# Side-chain substitutions in a nanobody modelled against a DUF357 protein

The starting design is a 123-residue nanobody (VHH) that lays all three CDR loops against a helical surface of a DUF357 domain-containing protein from Euryarchaeota. Every structure and outcome here reflects a computational prediction, not a laboratory measurement.

Target sequence: MPAGCGAEIKPPEDKGCQVRRRAEARASPAPCFSQNSSEGKLEADLLSETVKWQKKAQDLYDNISGEDEFLENVSAYIRDCQYFLDRGDLIRAFEAIIWAWAWMEIGLHKGLLRQKA

Starting design: QVQLVESGGGLVQAGGSLRLSCAASGFTSSMNAMGWYRQAPGKEREFVAAININIGSAYYADSVKGRFTISRDNAKNTVYLQMNSLKPEDTAVYYCAVGGSWARIALGEGVYWGQGTQVTVSS

Structure prediction before any mutation:
């Protein structure tokens, strides 16, 4: 047990949880594991990364040129990012913006896109 | 020119399953998403599901999550809609759609449509 953990093994909760009764089967109480703090950290990290890459992708997009159809594709992925951010779907938002970035990087590398002077 | 041909519709009893197919041809490089809409009699056409054909990730309307699965066979340029636990409320003409992005499919903007296939779920 980590140092300090002995200070908090208790079932609290919610005002209603502690009243166990003696006939209760032994659901052993879960350790004093706070609810989903690692999920909240992951969600916050995903949002932060998505917003960061959204800004990077928009800045790059504003400074490139190339075939119109290719640029429309890239802009569609940028739009998808915001669409999913607005709906709270952080996974699809992040997928979309990373895809937009990768298309631009590959397009620049292969000469399908160019930086503006 | 984009062509979309749906198949797999039919009559099925509630609780049953169907698998719809949409074979696509004439894609351009700007078409990155395919999906399904449905229209029940007297109602507006509504979004069901979409898949990004490059990323491979899918997005669903709330009313079908957990029951329907969209997938794609890249080798055949075909998307499928596996519909499980069907309810009478799922009765509709189902339309395949293709467009430039997830958002365009979900919003019905700039979308190419198939002719539709009838799905009827009896109670």
């Amino acid at each position: 047990m980590p140092a300090g953990c002995g200070a908090e093994i208790k079932p609290p909760e919610d005002k209603g949880c502690q009243v166990r009764r003696r006939a209760e089967a032994r659901a052993s109480p879960a350790p004093c594991f706070s609810q989903n703090s690692s999920e909240g950290k992951l969600e916050a990290d995903l949002l932060s990364e998505t917003v960061k890459w959204q800004k990077k992708a928009q800045d790059l997009y504003d400074n490139i040129s190339g075939e119109d159809e290719f640029l429309e594709n890239v802009s569609a992925y940028i739009r998808d990012c915001q669409y999913f951010l607005d709906r709270g779907d952080l996974i699809r938002a992040f997928e979309a913006i990373i895809w937009a970035w990768a298309w631009m990087e590959i397009g620049l590398h292969k000469g399908l896109l160019r930086q503006k002077a | 020119q984009v062509q979309l041909v749906e198949s797999g519709g039919g009559l099925v009893q509630a609780g049953g399953s169907l698998r719809l197919s949409c074979a696509a041809s004439g894609f351009t490089s700007s078409m990155n998403a395919m999906g399904w809409y449905r229209q029940a009699p007297g109602k507006e056409r509504e979004f069901v599901a979409a898949i990004n054909i490059n990323i491979g990730s899918a997005y669903y309307a709330d009313s079908v999550k957990g029951r329907f699965t969209i997938s794609r066979d890249n080798a055949k340029n075909t998307v499928y809609l596996q519909m499980n636990s069907l309810k009478p409320e799922d009765t509709a003409v189902y339309y395949c759609a293709v467009g430039g992005s997830w958002a365009r499919i979900a919003l019905g903007e700039g979308v190419y449509w198939g002719q539709g296939t009838q799905v009827t779920v009896s109670s």

Numbering is sequential along each chain, with no antibody scheme applied, and target residues are marked as such.

In CDR1, Ser29 hydrogen-bonds to target Glu69 and Asn73, and Asn32 to the same asparagine. In CDR2, Asn52, Asn54 and Ile55 gather around target Tyr77 and Trp99, Ser57 hydrogen-bonds to target Arg92 and Glu95, and Tyr59 meets target Tyr83, Phe84 and Arg87. In CDR3, Ser101 and the backbone of Trp102 and Ala103 hydrogen-bond to target Asp80. Ala106 and Leu107 rest on target Tyr83, while Arg104 and Glu109 flank target Arg79.

## CDR1 and the neighboring loops

Ser29Gln, placed in the starting design, seems inconsequential for predicted binding. The serine's side-chain hydrogen bond to target Glu69 gives way to packing and a backbone bond, while the backbone bond to target Asn73 persists. The exchange appears even, and serine stays.

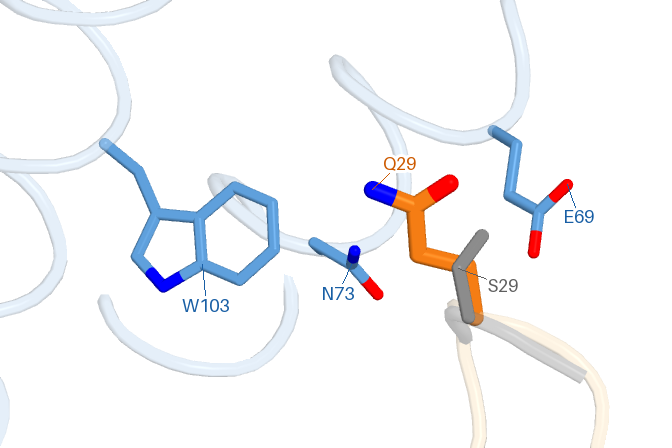
Ser29Gln beside target Glu69, Asn73 and Trp103, with the old side chain gray, the new one orange and target residues blue. In every panel, a dashed line is a polar contact in that particular model; the description keeps to bonds found in a majority of the models.

Asn32Val with Trp102Asn is predicted to be highly detrimental to binding. The variant cannot be placed reliably, so its contacts are unknown. Valine cannot supply the side-chain hydrogen bond to target Asn73, and asparagine offers less surface than the tryptophan that covered target Asp80, Phe84 and Arg92. Either loss could matter, and neither substitution is kept.

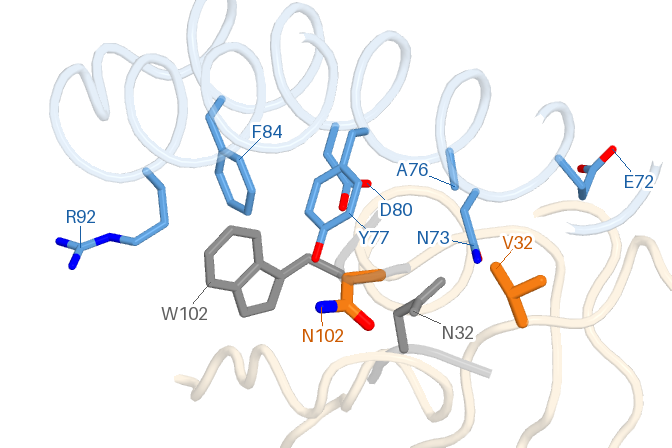
Trp102Asn and Asn32Val with target Asn73, Asp80, Phe84 and Arg92.

Together, Asn54Ile, Ile55Lys, Gly100Ser and Leu107Phe produce much looser predicted binding, and are discarded. No dependable pose emerges. The set removes the side chain that hydrogen-bonds to target Tyr77 and puts a charge where Ile55 lay against target Tyr77 and Trp99. Both are plausible causes, but the four effects cannot be separated.

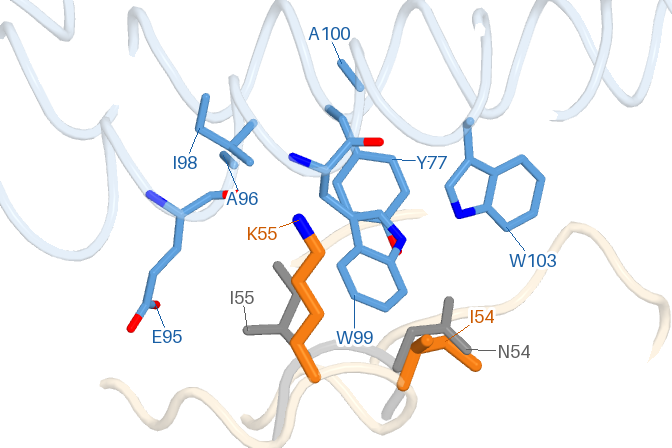
Ile55Lys and Asn54Ile, laid onto the earlier pose, with target Tyr77, Glu95 and Trp99.

With Ser30Asn and Arg104Phe, predicted binding is about level with the best design so far, which stands. Asn30 hydrogen-bonds to target Glu72, where serine only grazed the surface. Phe104 removes a positive charge near target Arg79 but makes little contact itself, and Ala103 now packs against that arginine. These apparent gains bring no net benefit.

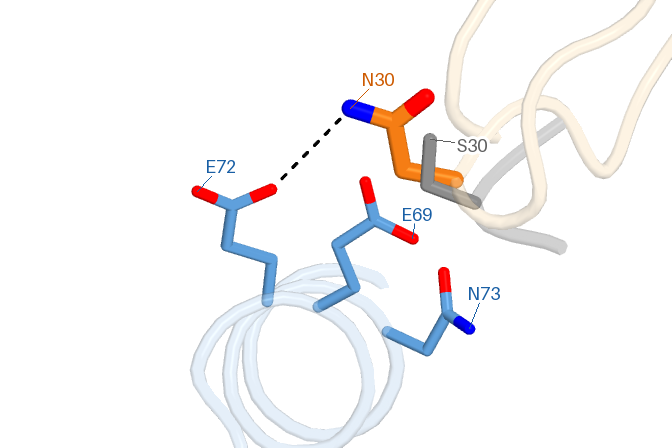
Ser30Asn with target Glu69, Glu72 and Asn73.

Met31Leu is predicted to leave binding unchanged and is not retained. Neither side chain touches the target consistently, which probably explains the indifference.

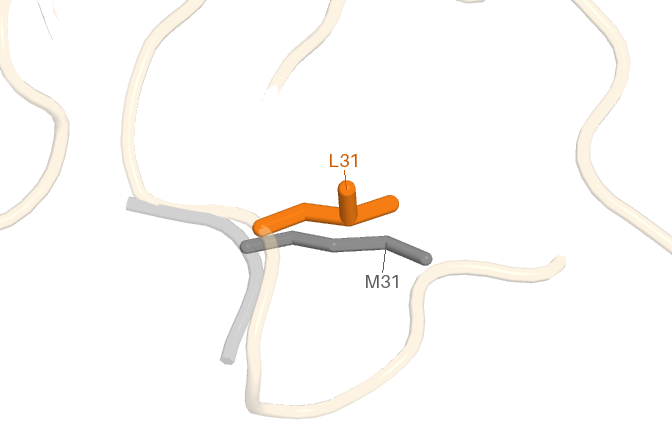
Met31Leu, with no target residue near enough to be drawn.

## CDR3 and its surroundings

It seems that Ala106Leu, placed in the best design so far, is unfavorable to predicted binding. Leucine extends the packing from target Tyr83 to Phe84, but Ser101 loses its hydrogen bond to target Asp80 and Glu109 its salt bridge to target Arg79. The added packing may not repay the disturbance to the loop, and alanine stays.

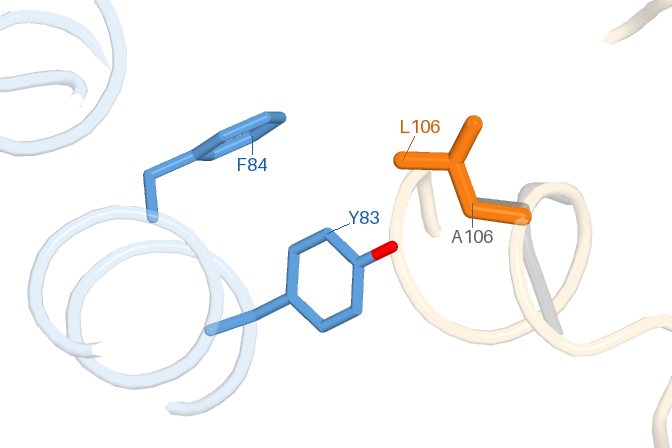
Ala106Leu with target Tyr83 and Phe84.

Arg104Ala with Ala106Ile is predicted to benefit binding, and the pair becomes the best design so far. Ala104 sits clear of the target, ending the like-charge approach to target Arg79. Like leucine, Ile106 reaches target Tyr83 and Phe84 and the Ser101 hydrogen bond disappears, but here the Glu109 salt bridge survives. Neither substitution is isolated, and removing the same charge in the Phe104 design gave no overall gain.

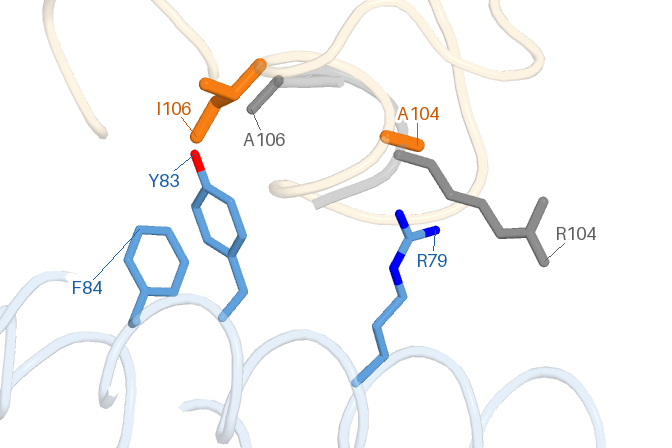
Ala106Ile and Arg104Ala with target Arg79, Tyr83 and Phe84.

Ser30Val, Ser101Lys, Ile106Thr and Leu107Gly together produce far looser predicted binding and are dropped. The complex is too uncertain for contacts to be read. Threonine and glycine reduce the nonpolar surface available to target Tyr83, and lysine brings bulk and positive charge near target Arg79, though no single cause can be assigned.

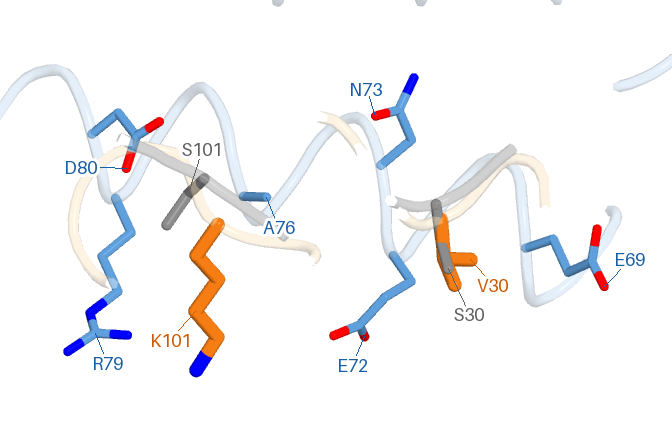
Ser101Lys and Ser30Val with target Glu69, Asn73, Arg79 and Asp80.

With Thr28Lys, predicted binding is flat, so threonine stays. Threonine only brushes target Glu69, and lysine forms no lasting contact despite its complementary charge.

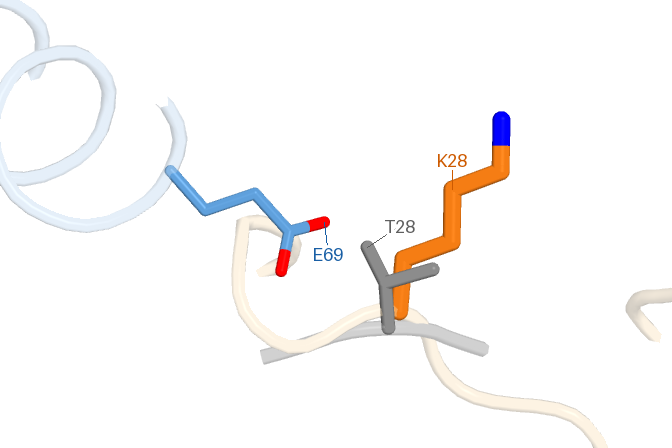
Thr28Lys beside target Glu69.

Ser101Gly is predicted to strengthen binding and is carried forward. Having lost its hydrogen bond, the serine merely skims target Ala76, Arg79 and Asp80, and glycine touches them little as well. The contacts do not explain the gain, although glycine may ease the loop's backbone conformation.

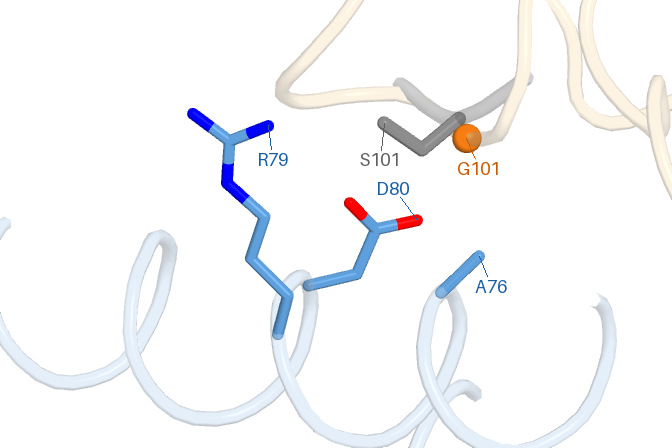
Ser101Gly with target Ala76, Arg79 and Asp80.

Trp102Ile, placed in the best design so far, seems unfavorable to predicted binding and is not kept. Isoleucine retains the backbone bond to target Asp80 and contact with target Phe84, but no longer packs on target Asp80 or Arg92. Ser57 loses target Arg92, Ile106 loses target Phe84 and Asn52 loses target Tyr77, while Ser30 gains packing on target Glu69. In this setting the large ring appears to support its neighbors.

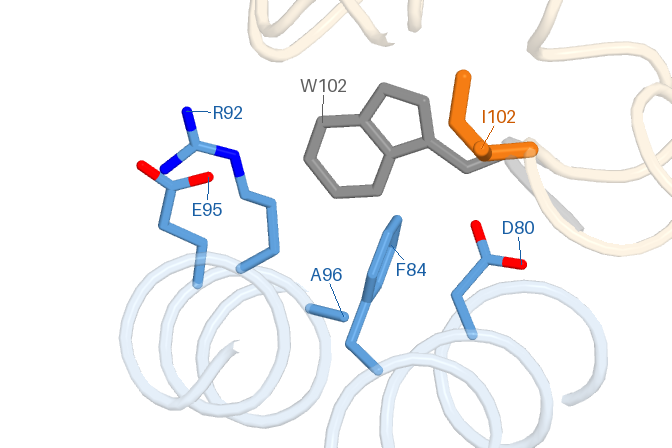
Trp102Ile with target Asp80, Phe84 and Arg92.

## Contacts across the three loops

Ser29Leu is predicted to be beneficial for binding, and it joins the best design so far. In place of serine's side-chain hydrogen bond, leucine bonds to target Glu69 through its backbone and packs against target Glu69, Phe70, Asn73 and Trp103. Ser30 also settles against target Asn73. Covering this partly aromatic patch, which glutamine did not do, probably accounts for the gain.

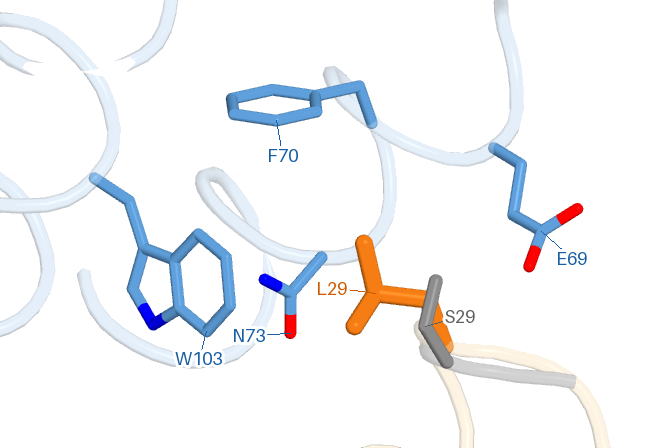
Ser29Leu with target Glu69, Phe70, Asn73 and Trp103.

Trp102Ile, now alongside Leu29, produces looser predicted binding, and tryptophan stays. Packing on target Asp80 and Arg92 again disappears, as do the Ser57 bond to target Arg92 and the Ile106 contact with target Phe84. The change in CDR1 evidently does not offset these losses.

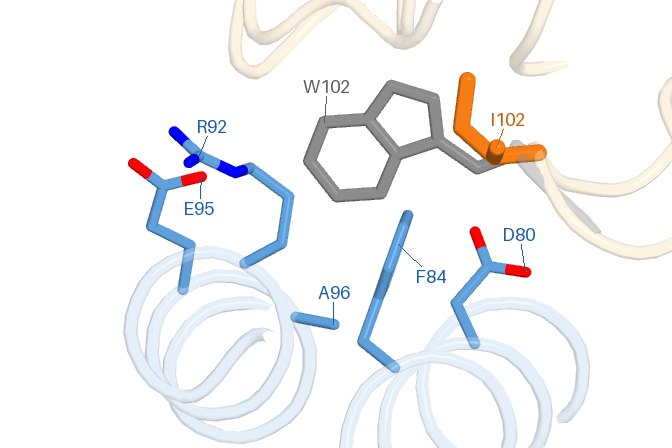
Trp102Ile beside target Asp80, Phe84 and Arg92.

With Ile55Arg, predicted binding is sharply down, and isoleucine is retained. Arginine forms a salt bridge with target Glu95 and still meets target Trp99, but gives up target Tyr77. The Leu29 backbone bond to target Glu69, the Ser57 bond to target Arg92 and Trp102 packing on target Asp80 also go. A compact nonpolar side chain seems to suit this aromatic site better than a long charged one, consistent with the Lys55 design.

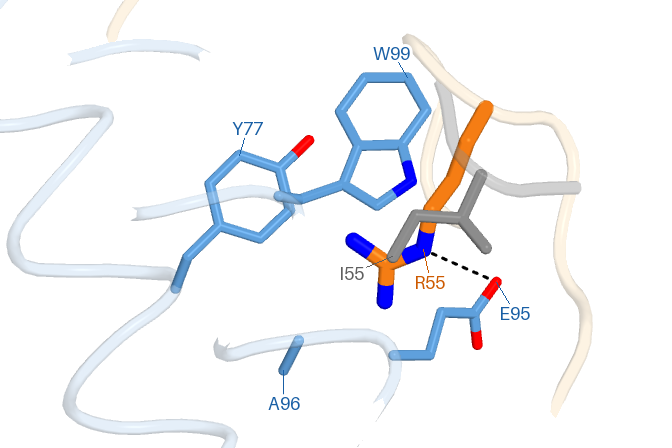
Ile55Arg with target Tyr77, Glu95 and Trp99.

Ser57Glu is predicted to weaken binding and is set aside. The serine hydroxyl hydrogen-bonds to both target Arg92 and Glu95. Glutamate forms a salt bridge with the arginine but sits close to the like-charged glutamate, a repulsion that may outweigh the attraction.

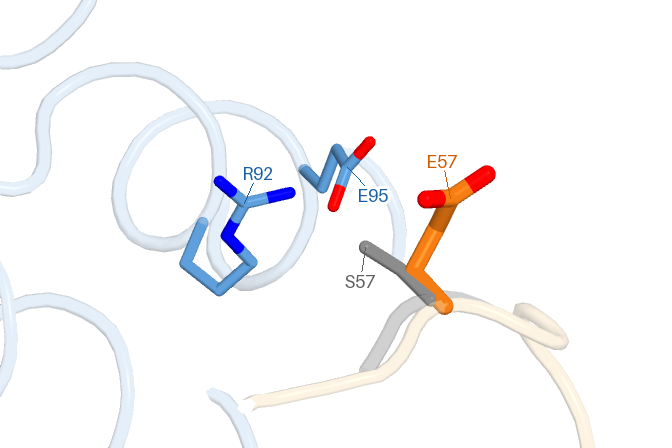
Ser57Glu with target Arg92 and Glu95.

Ser30Asn on its own seems inconsequential for predicted binding, so serine stays. Asparagine keeps the packing on target Glu72 and Asn73 and adds a hydrogen bond to the glutamate. That bond may be worth little more than the bonds to water it replaces.

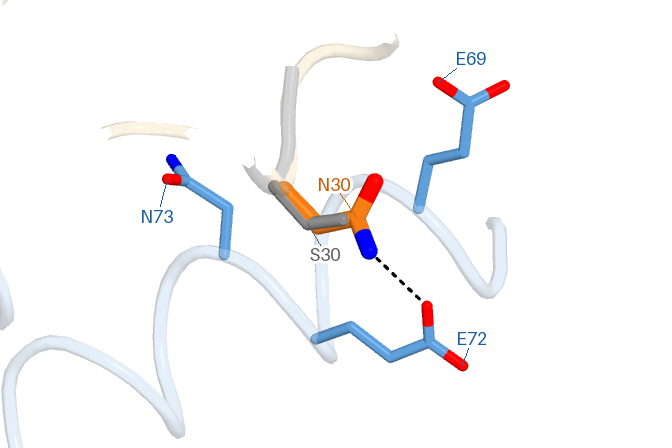
Ser30Asn beside target Glu69, Glu72 and Asn73.

The combination of Tyr59Asp, Gly100Arg, Trp102Ile and Ile106Ala is predicted to benefit binding relative to the best design so far, and is adopted. The pose shifts. Arg100 forms salt bridges with target Glu69 and Glu72, where glycine only grazed target Ala76. Asp59 keeps tyrosine's contact with target Phe84 and adds packing and a hydrogen bond to target Tyr83. Ile102 holds the backbone bond to target Asp80 and lies on target Tyr83 and Phe84, while Ala106 touches only the tyrosine.

Thr28 and Ser30 now hydrogen-bond to target Glu69 as Leu29 lets go of it, and Ser57 loses its bond to target Arg92. No single substitution can be credited, but the new pose seems to accommodate an isoleucine that was unfavorable alone.

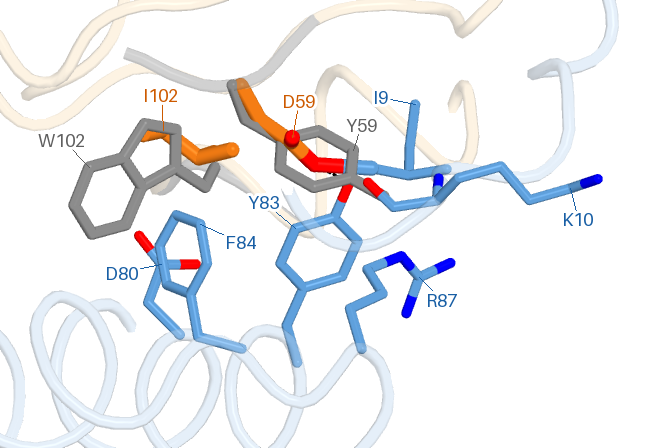
Trp102Ile and Tyr59Asp, with the old binder laid onto the new pose, near target Asp80, Tyr83, Phe84 and Arg87.

## What the target wants from a binder

The best design overall carries Ser29Leu, Tyr59Asp, Gly100Arg, Ser101Gly, Trp102Ile and Arg104Ala, with position 106 back at alanine. Its interface is modelled with confidence, and its predicted binding is far better than that of the starting design.

Final design: QVQLVESGGGLVQAGGSLRLSCAASGFTLSMNAMGWYRQAPGKEREFVAAININIGSADYADSVKGRFTISRDNAKNTVYLQMNSLKPEDTAVYYCAVGRGIAAIALGEGVYWGQGTQVTVSS

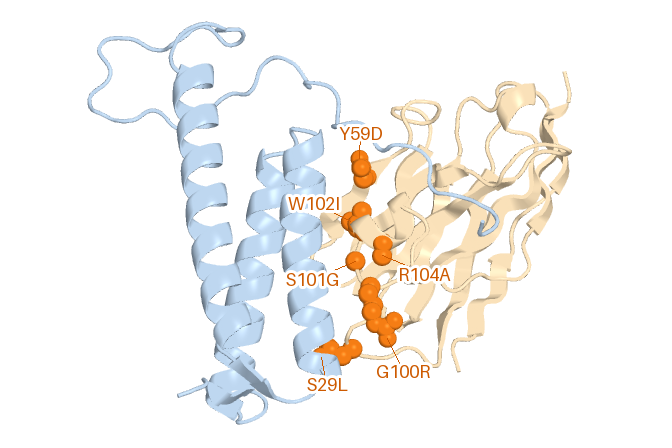
The final complex, with the target pale blue, the binder pale orange and side chains that differ from the start as orange spheres.

The predictions favor nonpolar side chains on the target's aromatic patches: leucine at 29 against target Phe70 and Trp103, and isoleucine at 55 against target Tyr77 and Trp99. Positions 102, 103 and 106 cover target Tyr83 and Phe84, with tryptophan preferred at 102 unless the surrounding residues change too. Glycine is favored over serine at 101.

Polar contacts persist from the backbone of 102 and 103 to target Asp80, from Asn32 to target Asn73, from Asn54 to target Tyr77, and from Ser57 to target Glu95. Glu109 pairs with target Arg79. Arg100 facing target Glu69 and Glu72, Asp59 and Ala104 are supported only in combinations.

The predictions disfavor a long positive side chain at 55, an acid at 57 and leucine alone at 106. Against this target, a new salt bridge or added packing appears to be a poor trade when it displaces neighboring contacts or brings like charges together.